The target is FetA, an iron ABC transporter ATP-binding protein from Erwiniaceae.

Target sequence: MNALPPLLQVREVSFVRQGKTLLAPVSFELHRGEFLWLTGPSGAGKTTLLKIIASLLEPTGGEVLFHGQPIVALKPEPYRQRVSCVFQTPQLFGRTVCDNLSLPYQIRQQAVDLQHLGRELRRVNLSEEMLDKSVEQLSGGEKQRVALLRHLQFPPEILLLDEISSALDEANKLTVQTIINQQVSNGVAAIWISHDSHEAEDGRRRITLRPDGQEGRHGSA

Starting minibinder: QDEEDEKEYKKIYEMLMKALKKRVKEYNGDASDEEAEEAEEFFAEVIQYLDLLRDFMRRRREERRQ

Folding the sequences together gives this model.
Amino acid sequence: MNALPPLLQVREVSFVRQGKTLLAPVSFELHRGEFLWLTGPSGAGKTTLLKIIASLLEPTGGEVLFHGQPIVALKPEPYRQRVSCVFQTPQLFGRTVCDNLSLPYQIRQQAVDLQHLGRELRRVNLSEEMLDKSVEQLSGGEKQRVALLRHLQFPPEILLLDEISSALDEANKLTVQTIINQQVSNGVAAIWISHDSHEAEDGRRRITLRPDGQEGRHGSA
Amino acid sequence: QDEEDEKEYKKIYEMLMKALKKRVKEYNGDASDEEAEEAEEFFAEVIQYLDLLRDFMRRRREERRQ
């Protein structure tokens, strides 16, 4: 049991849009250095939940607390630096891979070390020469890995991962999982959405979301 | 150095805003649920970096006044 206070508390969080329940109420806590699989069928609200935790979508019901504070009471700009979301469809900016990996450094007024960025690319099985490659020439799997690396240059306290390996072969999926595991071992808390049940059956903590309100006691006609 | 930093921030801001404006022009109210979700994820990604940029620009202005 973790005796420290939770980093994140999700309390009866739900979301309804136009009369349709997109996320049934869910509750859980997350601690520093903890990994959590978030599973469930398509439409069960997994991505909606991540957006709510990232303060990118207001819940219809319930609340999210970060370090014991309701996130609605926090300034969004500092919060989003501490809680980062990597989406399934990566969005790359500028012209080149280098533009994207340099972006977090440039915004923070820190020097860009191109040799370091080249080593980062090798960590995800990409060549260092890719720094100069146009983002429009990247495969989906290459875009996923570049977007992930961009978020990891300055790791958040909570990393929210939405199907970030969907375009990868199995060897690259394992490589990405290893990188995330290293972040978690360094104290980052992670929530990872996966539709692949084999991926999520590694014995680690998981929460399975259910679609709206239909599951009750069996035996009714 | 201050001028160089200010030019770099403006360049980054313009890049992010250009991406946002381009996506807004492509989005319309008849989009499918899938298209709408992809647009929301795009906006969320841009917003994360715009927030970061705004925070550091504000801090830099405050430092110059002190």
């Amino acid at each position: 049991m973790n005796a420290l206070p939770p980093l994140l508390q999700v309390r009866e969080v739900s979301f309804v849009r136009q009369g349709k329940t997109l996320l049934a109420p869910v509750s859980f806590e997350l601690h520093r250095g903890e990994f959590l699989w978030l599973t469930g069928p398509s439409g069960a609200g997994k991505t909606t939940l991540l957006k709510i935790i990232a303060s990118l979508l207001e819940p219809t019901g319930g609340e999210v607390l970060f370090h014991g504070q309701p996130i609605v009471a926090l300034k969004p700009e500092p919060y989003r630096q501490r809680v980062s979301c990597v989406f399934q469809t990566p969005q790359l900016f500028g012209r080149t891979v280098c533009d994207n990996l340099s972006l977090p450094y440039q915004i923070r007024q820190q020097a860009v070390d191109l040799q370091h960025l080249g080593r980062e690319l090798r960590r995800v099985n990409l060549s260092e020469e890719m720094l100069d490659k146009s983002v429009e020439q990247l495969s989906g799997g290459e875009k996923q890995r570049v977007a992930l690396l961009r978020h990891l240059q300055f790791p958040p306290e909570i990393l929210l991962l939405d199907e970030i390996s969907s375009a990868l072969d199995e060897a690259n999926k394992l490589t990405v999982q290893t990188i995330i595991n290293q972040q978690v071992s360094n104290g980052v808390a992670a929530i990872w959405i996966s539709h692949d049940s084999h991926e999520a059956e590694d014995g680690r903590r998981r929460i399975t979301l259910r679609p709206d309100g239909q599951e009750g006691r069996h035996g009714s006609a | 150095q201050d001028e160089e930093d200010e030019k770099e921030y403006k360049k980054i801001y313009e890049m992010l805003m250009k991406a946002l404006k381009k996506r807004v022009k492509e989005y319309n109210g008849d989009a499918s649920d899938e298209e709408a979700e992809e647009a929301e994820e795009f906006f969320a990604e841009v917003i994360q970096y715009l927030d970061l940029l705004r925070d550091f620009m504000r801090r830099r202005r405050e430092e110059r006044r002190q």

Nothing here is measured; every structure and outcome is a computed prediction.

## Design 1: D55A

Asp55, on the binder's second helix, touches target Glu77 and hydrogen-bonds to Gln81. Which binds more tightly, D55A or the starting design?

Prediction: D55A, by a wide margin. It becomes the current lead.

Ala55 still touches Glu77, which gains a salt bridge to binder Arg58. Removing a negative charge beside that glutamate probably outweighs the lost hydrogen bond.

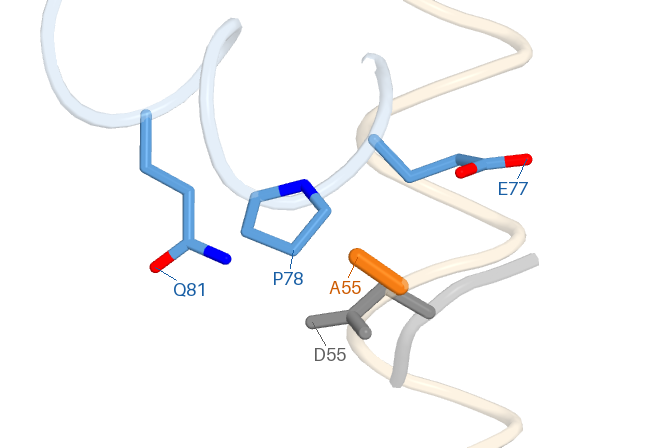
D55A, with the old side chain gray, the new one orange, and target Glu77, Pro78 and Gln81 blue. Throughout, dashed lines are the polar contacts of just the one model drawn; the description keeps to bonds found in a majority of the models.

## Design 2: E45D

The binder's second-helix Glu45 lies against target Gln91 and Phe93, salt-bridges Arg150 and hydrogen-bonds to His151. Does E45D make the association less stable?

Prediction: Yes, less stable. Glu45 stays.

Asp45 contacts target Phe87 and Gln91, bonding to the latter's backbone. One carbon shorter, it apparently cannot reach Arg150 and His151.

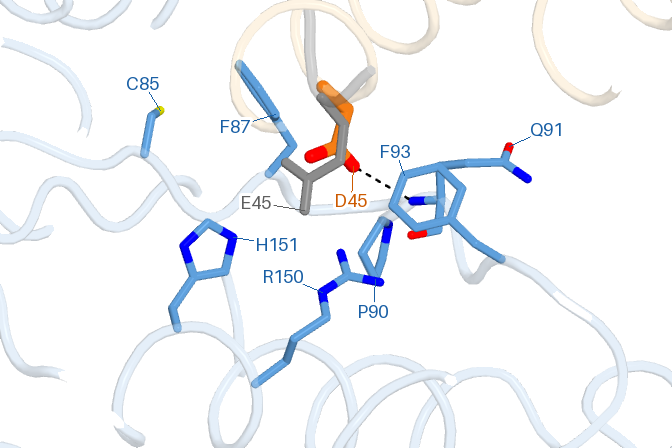
E45D with target Phe87, Gln91, Phe93, Arg150 and His151.

## Design 3: F56E

Phe56, late in the binder's second helix, rests on target Gln81, Ile107 and Arg108. Is F56E favourable or unfavourable for binding?

Prediction: Unfavourable, so it is dropped.

Glu56 keeps Ile107 and Arg108 but loses Gln81, and binder Gln48 and Leu52 slip off target Arg80. Looser packing nearby may be the cost.

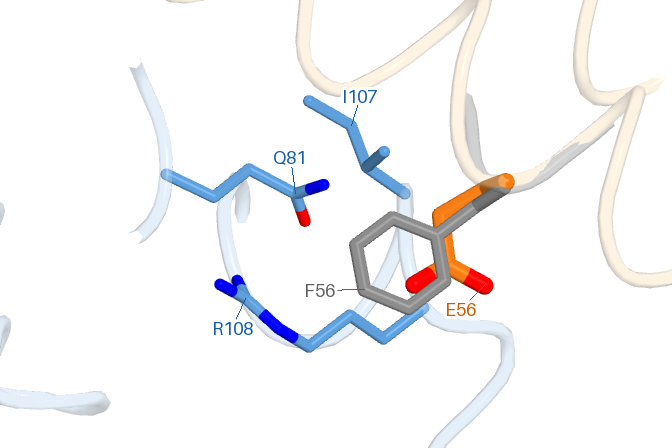
F56E with target Gln81, Ile107 and Arg108.

## Design 4: L52S

The binder's second-helix Leu52 nestles against target Arg80 and Gln81. Does L52S leave the target bound more firmly?

Prediction: No, far less firmly. Leu52 stays.

The binder can no longer be placed reliably, so there are no new contacts to read. Serine is probably too small and polar to replace leucine's packing.

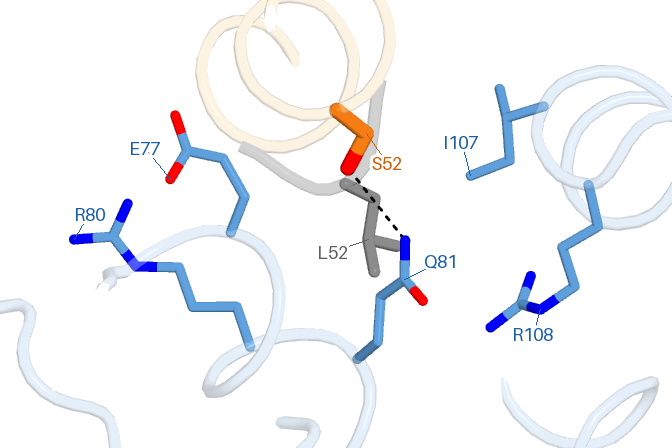
L52S with target Arg80, Gln81 and Ile107.

## Design 5: A44F+R54Y+A55Q

On the binder's second helix, Ala44 touches target Leu56 and Phe87, while Arg54 grazes target Glu77 and Ala55 sits against it. How does A44F+R54Y+A55Q affect the thermodynamic favourability of binding?

Prediction: It falls sharply, and none of the three is kept.

No trustworthy bound arrangement emerges. Crowding at position 44 is plausible, but any of the mutations could be responsible.

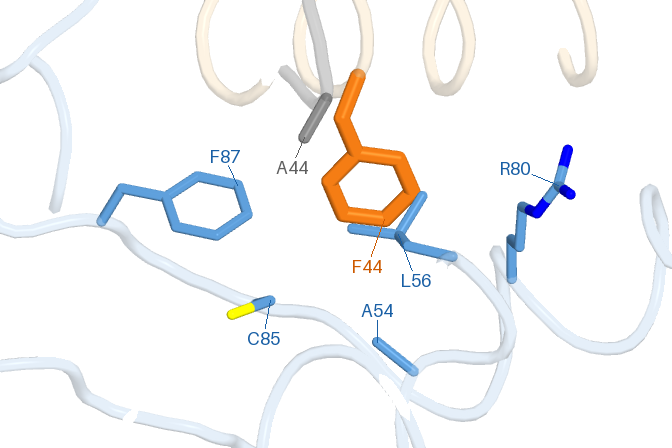
A44F with target Leu56, Cys85 and Phe87.

## Design 6: D51Q

The binder's second-helix Asp51 salt-bridges target Arg80 but also touches the like-charged Glu77. Which binds more tightly, D51Q or the current lead?

Prediction: The current lead, which stays.

Gln51 still touches Glu77 and trades the salt bridge for a hydrogen bond. Binder Glu40 and Gln48 lose their bonds to target Lys51 and Cys85, suggesting that the longer side chain nudges the helix.

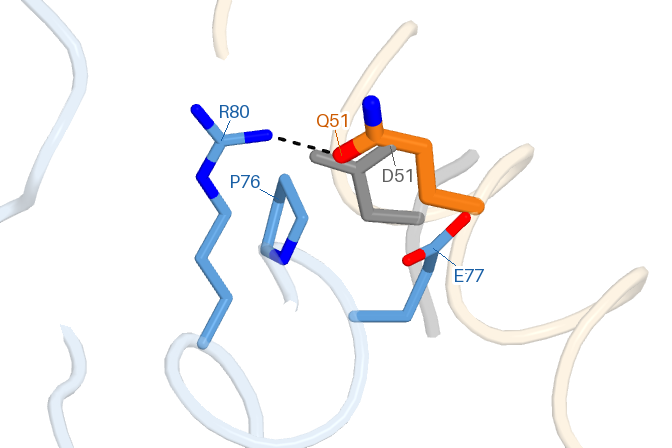
D51Q with target Pro76, Glu77 and Arg80.

## Design 7: M15F

Met15, on the binder's first helix, covers target Phe93, Gly94 and Leu103. Does M15F destabilise the association?

Prediction: No, it becomes more stable. This is the new lead.

Phe15 keeps those contacts and adds target Asp99, while binder Phe42 now reaches Phe93. A broad aromatic ring likely fills this mostly hydrophobic patch better.

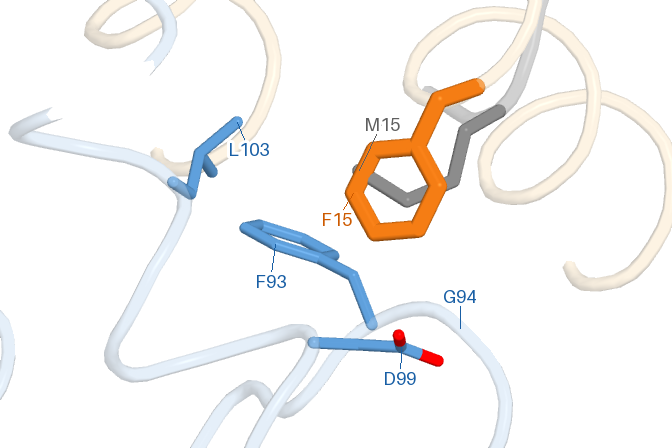
M15F with target Phe93, Gly94, Asp99 and Leu103.

## Design 8: E8K+V46L

The binder's first-helix Glu8 brushes target Gln109, and its second-helix Val46 meets target Phe93. Is E8K+V46L favourable or unfavourable for binding?

Prediction: Favourable. Both mutations carry forward.

Each new residue keeps the same partner, and binder Tyr9 gains a hydrogen bond to Gln109 as Arg60 loses one. Leucine may fit Phe93 more snugly, but the contacts do not single out either mutation.

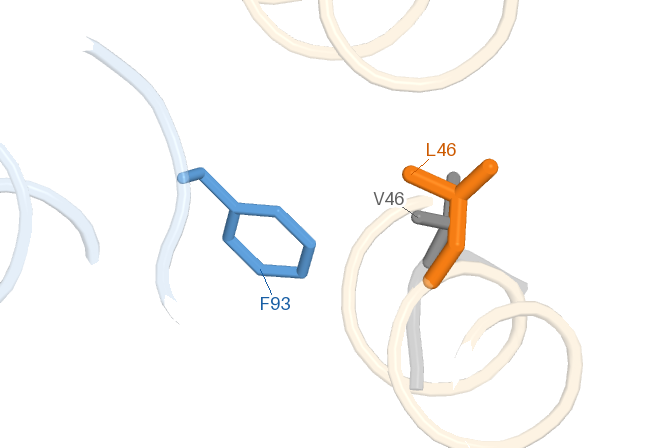
V46L with target Phe93.

## Design 9: I12V+E37K+D51S

The binder's first-helix Ile12 touches target Gln106 and Ile107. On its second helix, Glu37 has no steady partner and Asp51 sits by target Glu77 and Arg80. Does I12V+E37K+D51S hold the target more firmly?

Prediction: Yes, more firmly. All three join the current lead.

Val12 keeps only Gln106, and Lys37 grazes target Gln88. Ser51 touches both old partners and hydrogen-bonds to Arg80. It may relieve repulsion from Glu77 without glutamine's bulk, though its share of the gain is unknown.

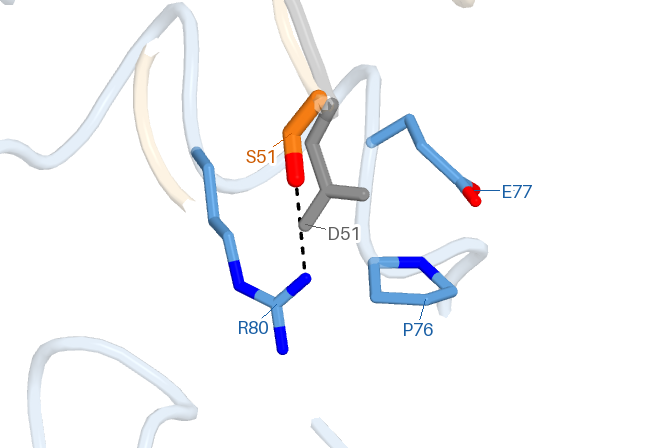
D51S with target Pro76, Glu77 and Arg80.

## Design 10: A44S

Binder Ala44 now rests only on target Phe87. How does A44S affect the favourability of binding?

Prediction: It is essentially unaffected, and Ala44 stays.

Ser44 keeps that contact and adds no hydrogen bond to the target. It seems small enough to fit, with little for its hydroxyl to do.

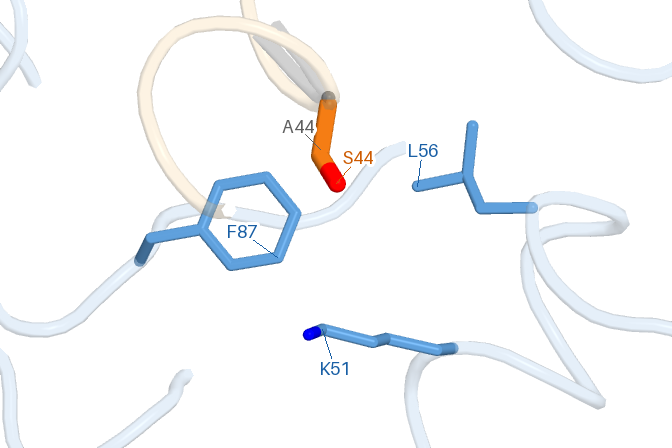
A44S with target Lys51, Leu56 and Phe87.

## Design 11: F56E

Binder Phe56 still lies against target Gln81, Ile107 and Arg108. Which binds more tightly now, F56E or the current lead?

Prediction: Neither; they look equivalent. Phe56 remains.

Glu56 again loses only Gln81. New contacts elsewhere, including a hydrogen bond from binder Lys37 to target Gln88, may compensate. A mutation's effect can depend on the surrounding sequence.

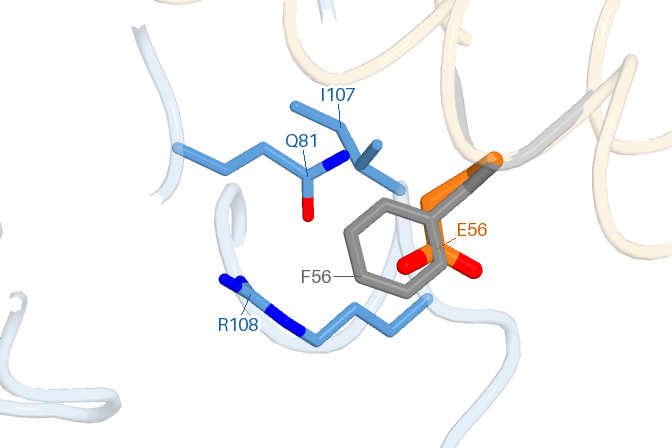
F56E beside target Gln81, Ile107 and Arg108.

## Design 12: R23W

Arg23, on the binder's first helix, makes no lasting target contact. Does R23W make the association less stable?

Prediction: No, stability is about the same. The current lead is unchanged.

Trp23 finds no steady partner either, which probably explains why so large a chemical change matters so little.

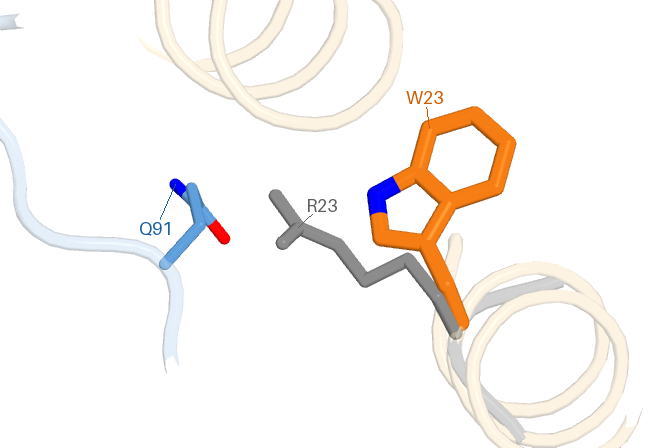
R23W with target Gln91.

## Design 13: D5L+V12E+A44W

On the binder's first helix, Asp5 hydrogen-bonds through its backbone to target Gln109, and Val12 touches target Gln106. Binder Ala44 meets target Phe87. Is D5L+V12E+A44W favourable or unfavourable for binding?

Prediction: Strongly unfavourable. All three are dropped.

Leu5 loses contact, Glu12 keeps Gln106, and Trp44 spreads over target Lys51, Leu56 and Phe87. Bulk at 44 is again a suspect, but so is a charge at the formerly hydrophobic position 12.

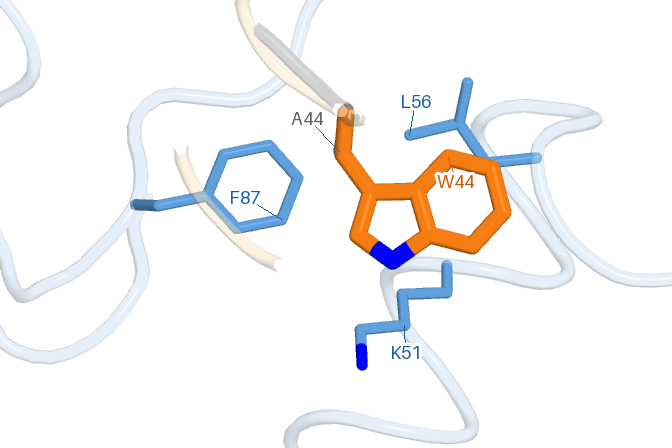
A44W with target Lys51, Leu56 and Phe87.

## Design 14: F15I+E45I+R60H

Binder Phe15 covers the target's Phe93 patch, Glu45 bonds to target Arg150 and His151, and second-helix Arg60 skims target Gln109. Does F15I+E45I+R60H leave the target bound more firmly?

Prediction: No, far less firmly. The current lead stands.

Ile15 hardly reaches the patch, Ile45 meets target Phe87, Gln91 and Phe93 but loses both polar bonds, and His60 remains peripheral. The losses at 15 and 45 are likely causes, though they cannot be separated here.

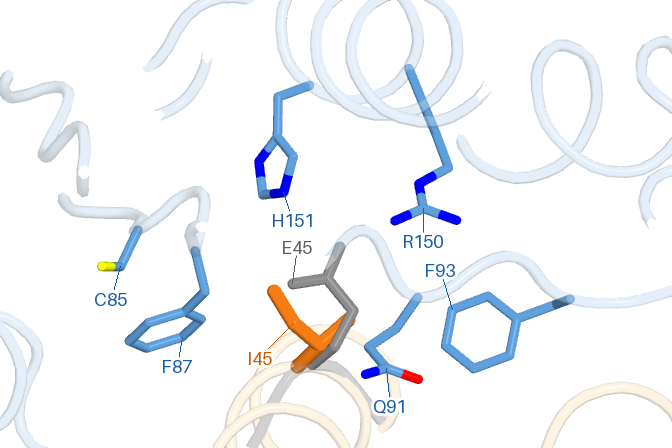
E45I with target Phe87, Gln91, Phe93, Arg150 and His151.

## Design 15: A19S+F56E

The binder's first-helix Ala19 touches target Phe93, and its Phe56 meets target Gln81, Ile107 and Arg108. How does A19S+F56E affect the favourability of binding?

Prediction: It is about the same, and neither mutation is kept.

Ser19 retains Phe93 and hydrogen-bonds to the backbone of target Gly94, while Glu56 loses Gln81. Since F56E alone is neutral in this lead, the extra bond appears to add little.

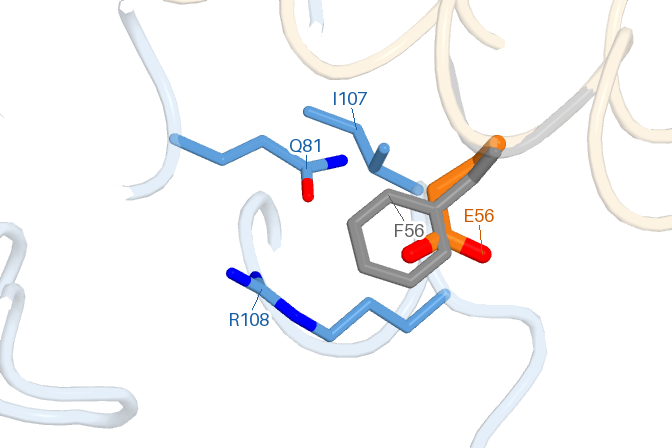
F56E near target Gln81, Ile107 and Arg108.

## What FetA wants from a binder

The best overall is design 9, which carries E8K+I12V+M15F+E37K+V46L+D51S+D55A. It is predicted to bind far better than the start, with a confidently modelled interface.

Final sequence: QDEEDEKKYKKVYEFLMKALKKRVKEYNGDASDEEAKEAEEFFAELIQYLSLLRAFMRRRREERRQ

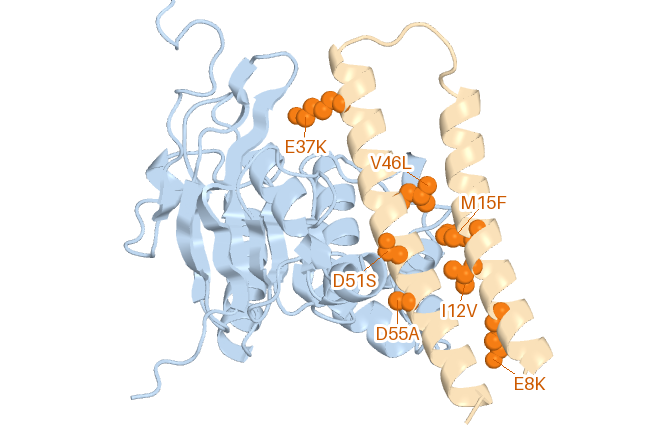
The final complex, with the target pale blue, the binder pale orange and mutated side chains as orange spheres.

The predictions favour hydrophobic cover over target Phe93, Leu103 and Ile107. On the binder, that means an aromatic ring at 15 and leucine at 52, supported by Leu16, Phe42, Leu46 and Tyr49. They also favour glutamate at binder position 45, long enough to reach target Arg150 and His151.

Near target Glu77, small uncharged binder residues fare best: alanine at 55 and, less certainly, serine at 51. Binder position 44 accepts alanine or serine, 23 tolerates tryptophan, and 56 tolerates glutamate only in the later lead.

The predictions argue against shortening binder Glu45, putting serine at 52 or glutamine at 51, and restoring the acid at 55. Large aromatics at 44 also look risky, though they appear only alongside other mutations.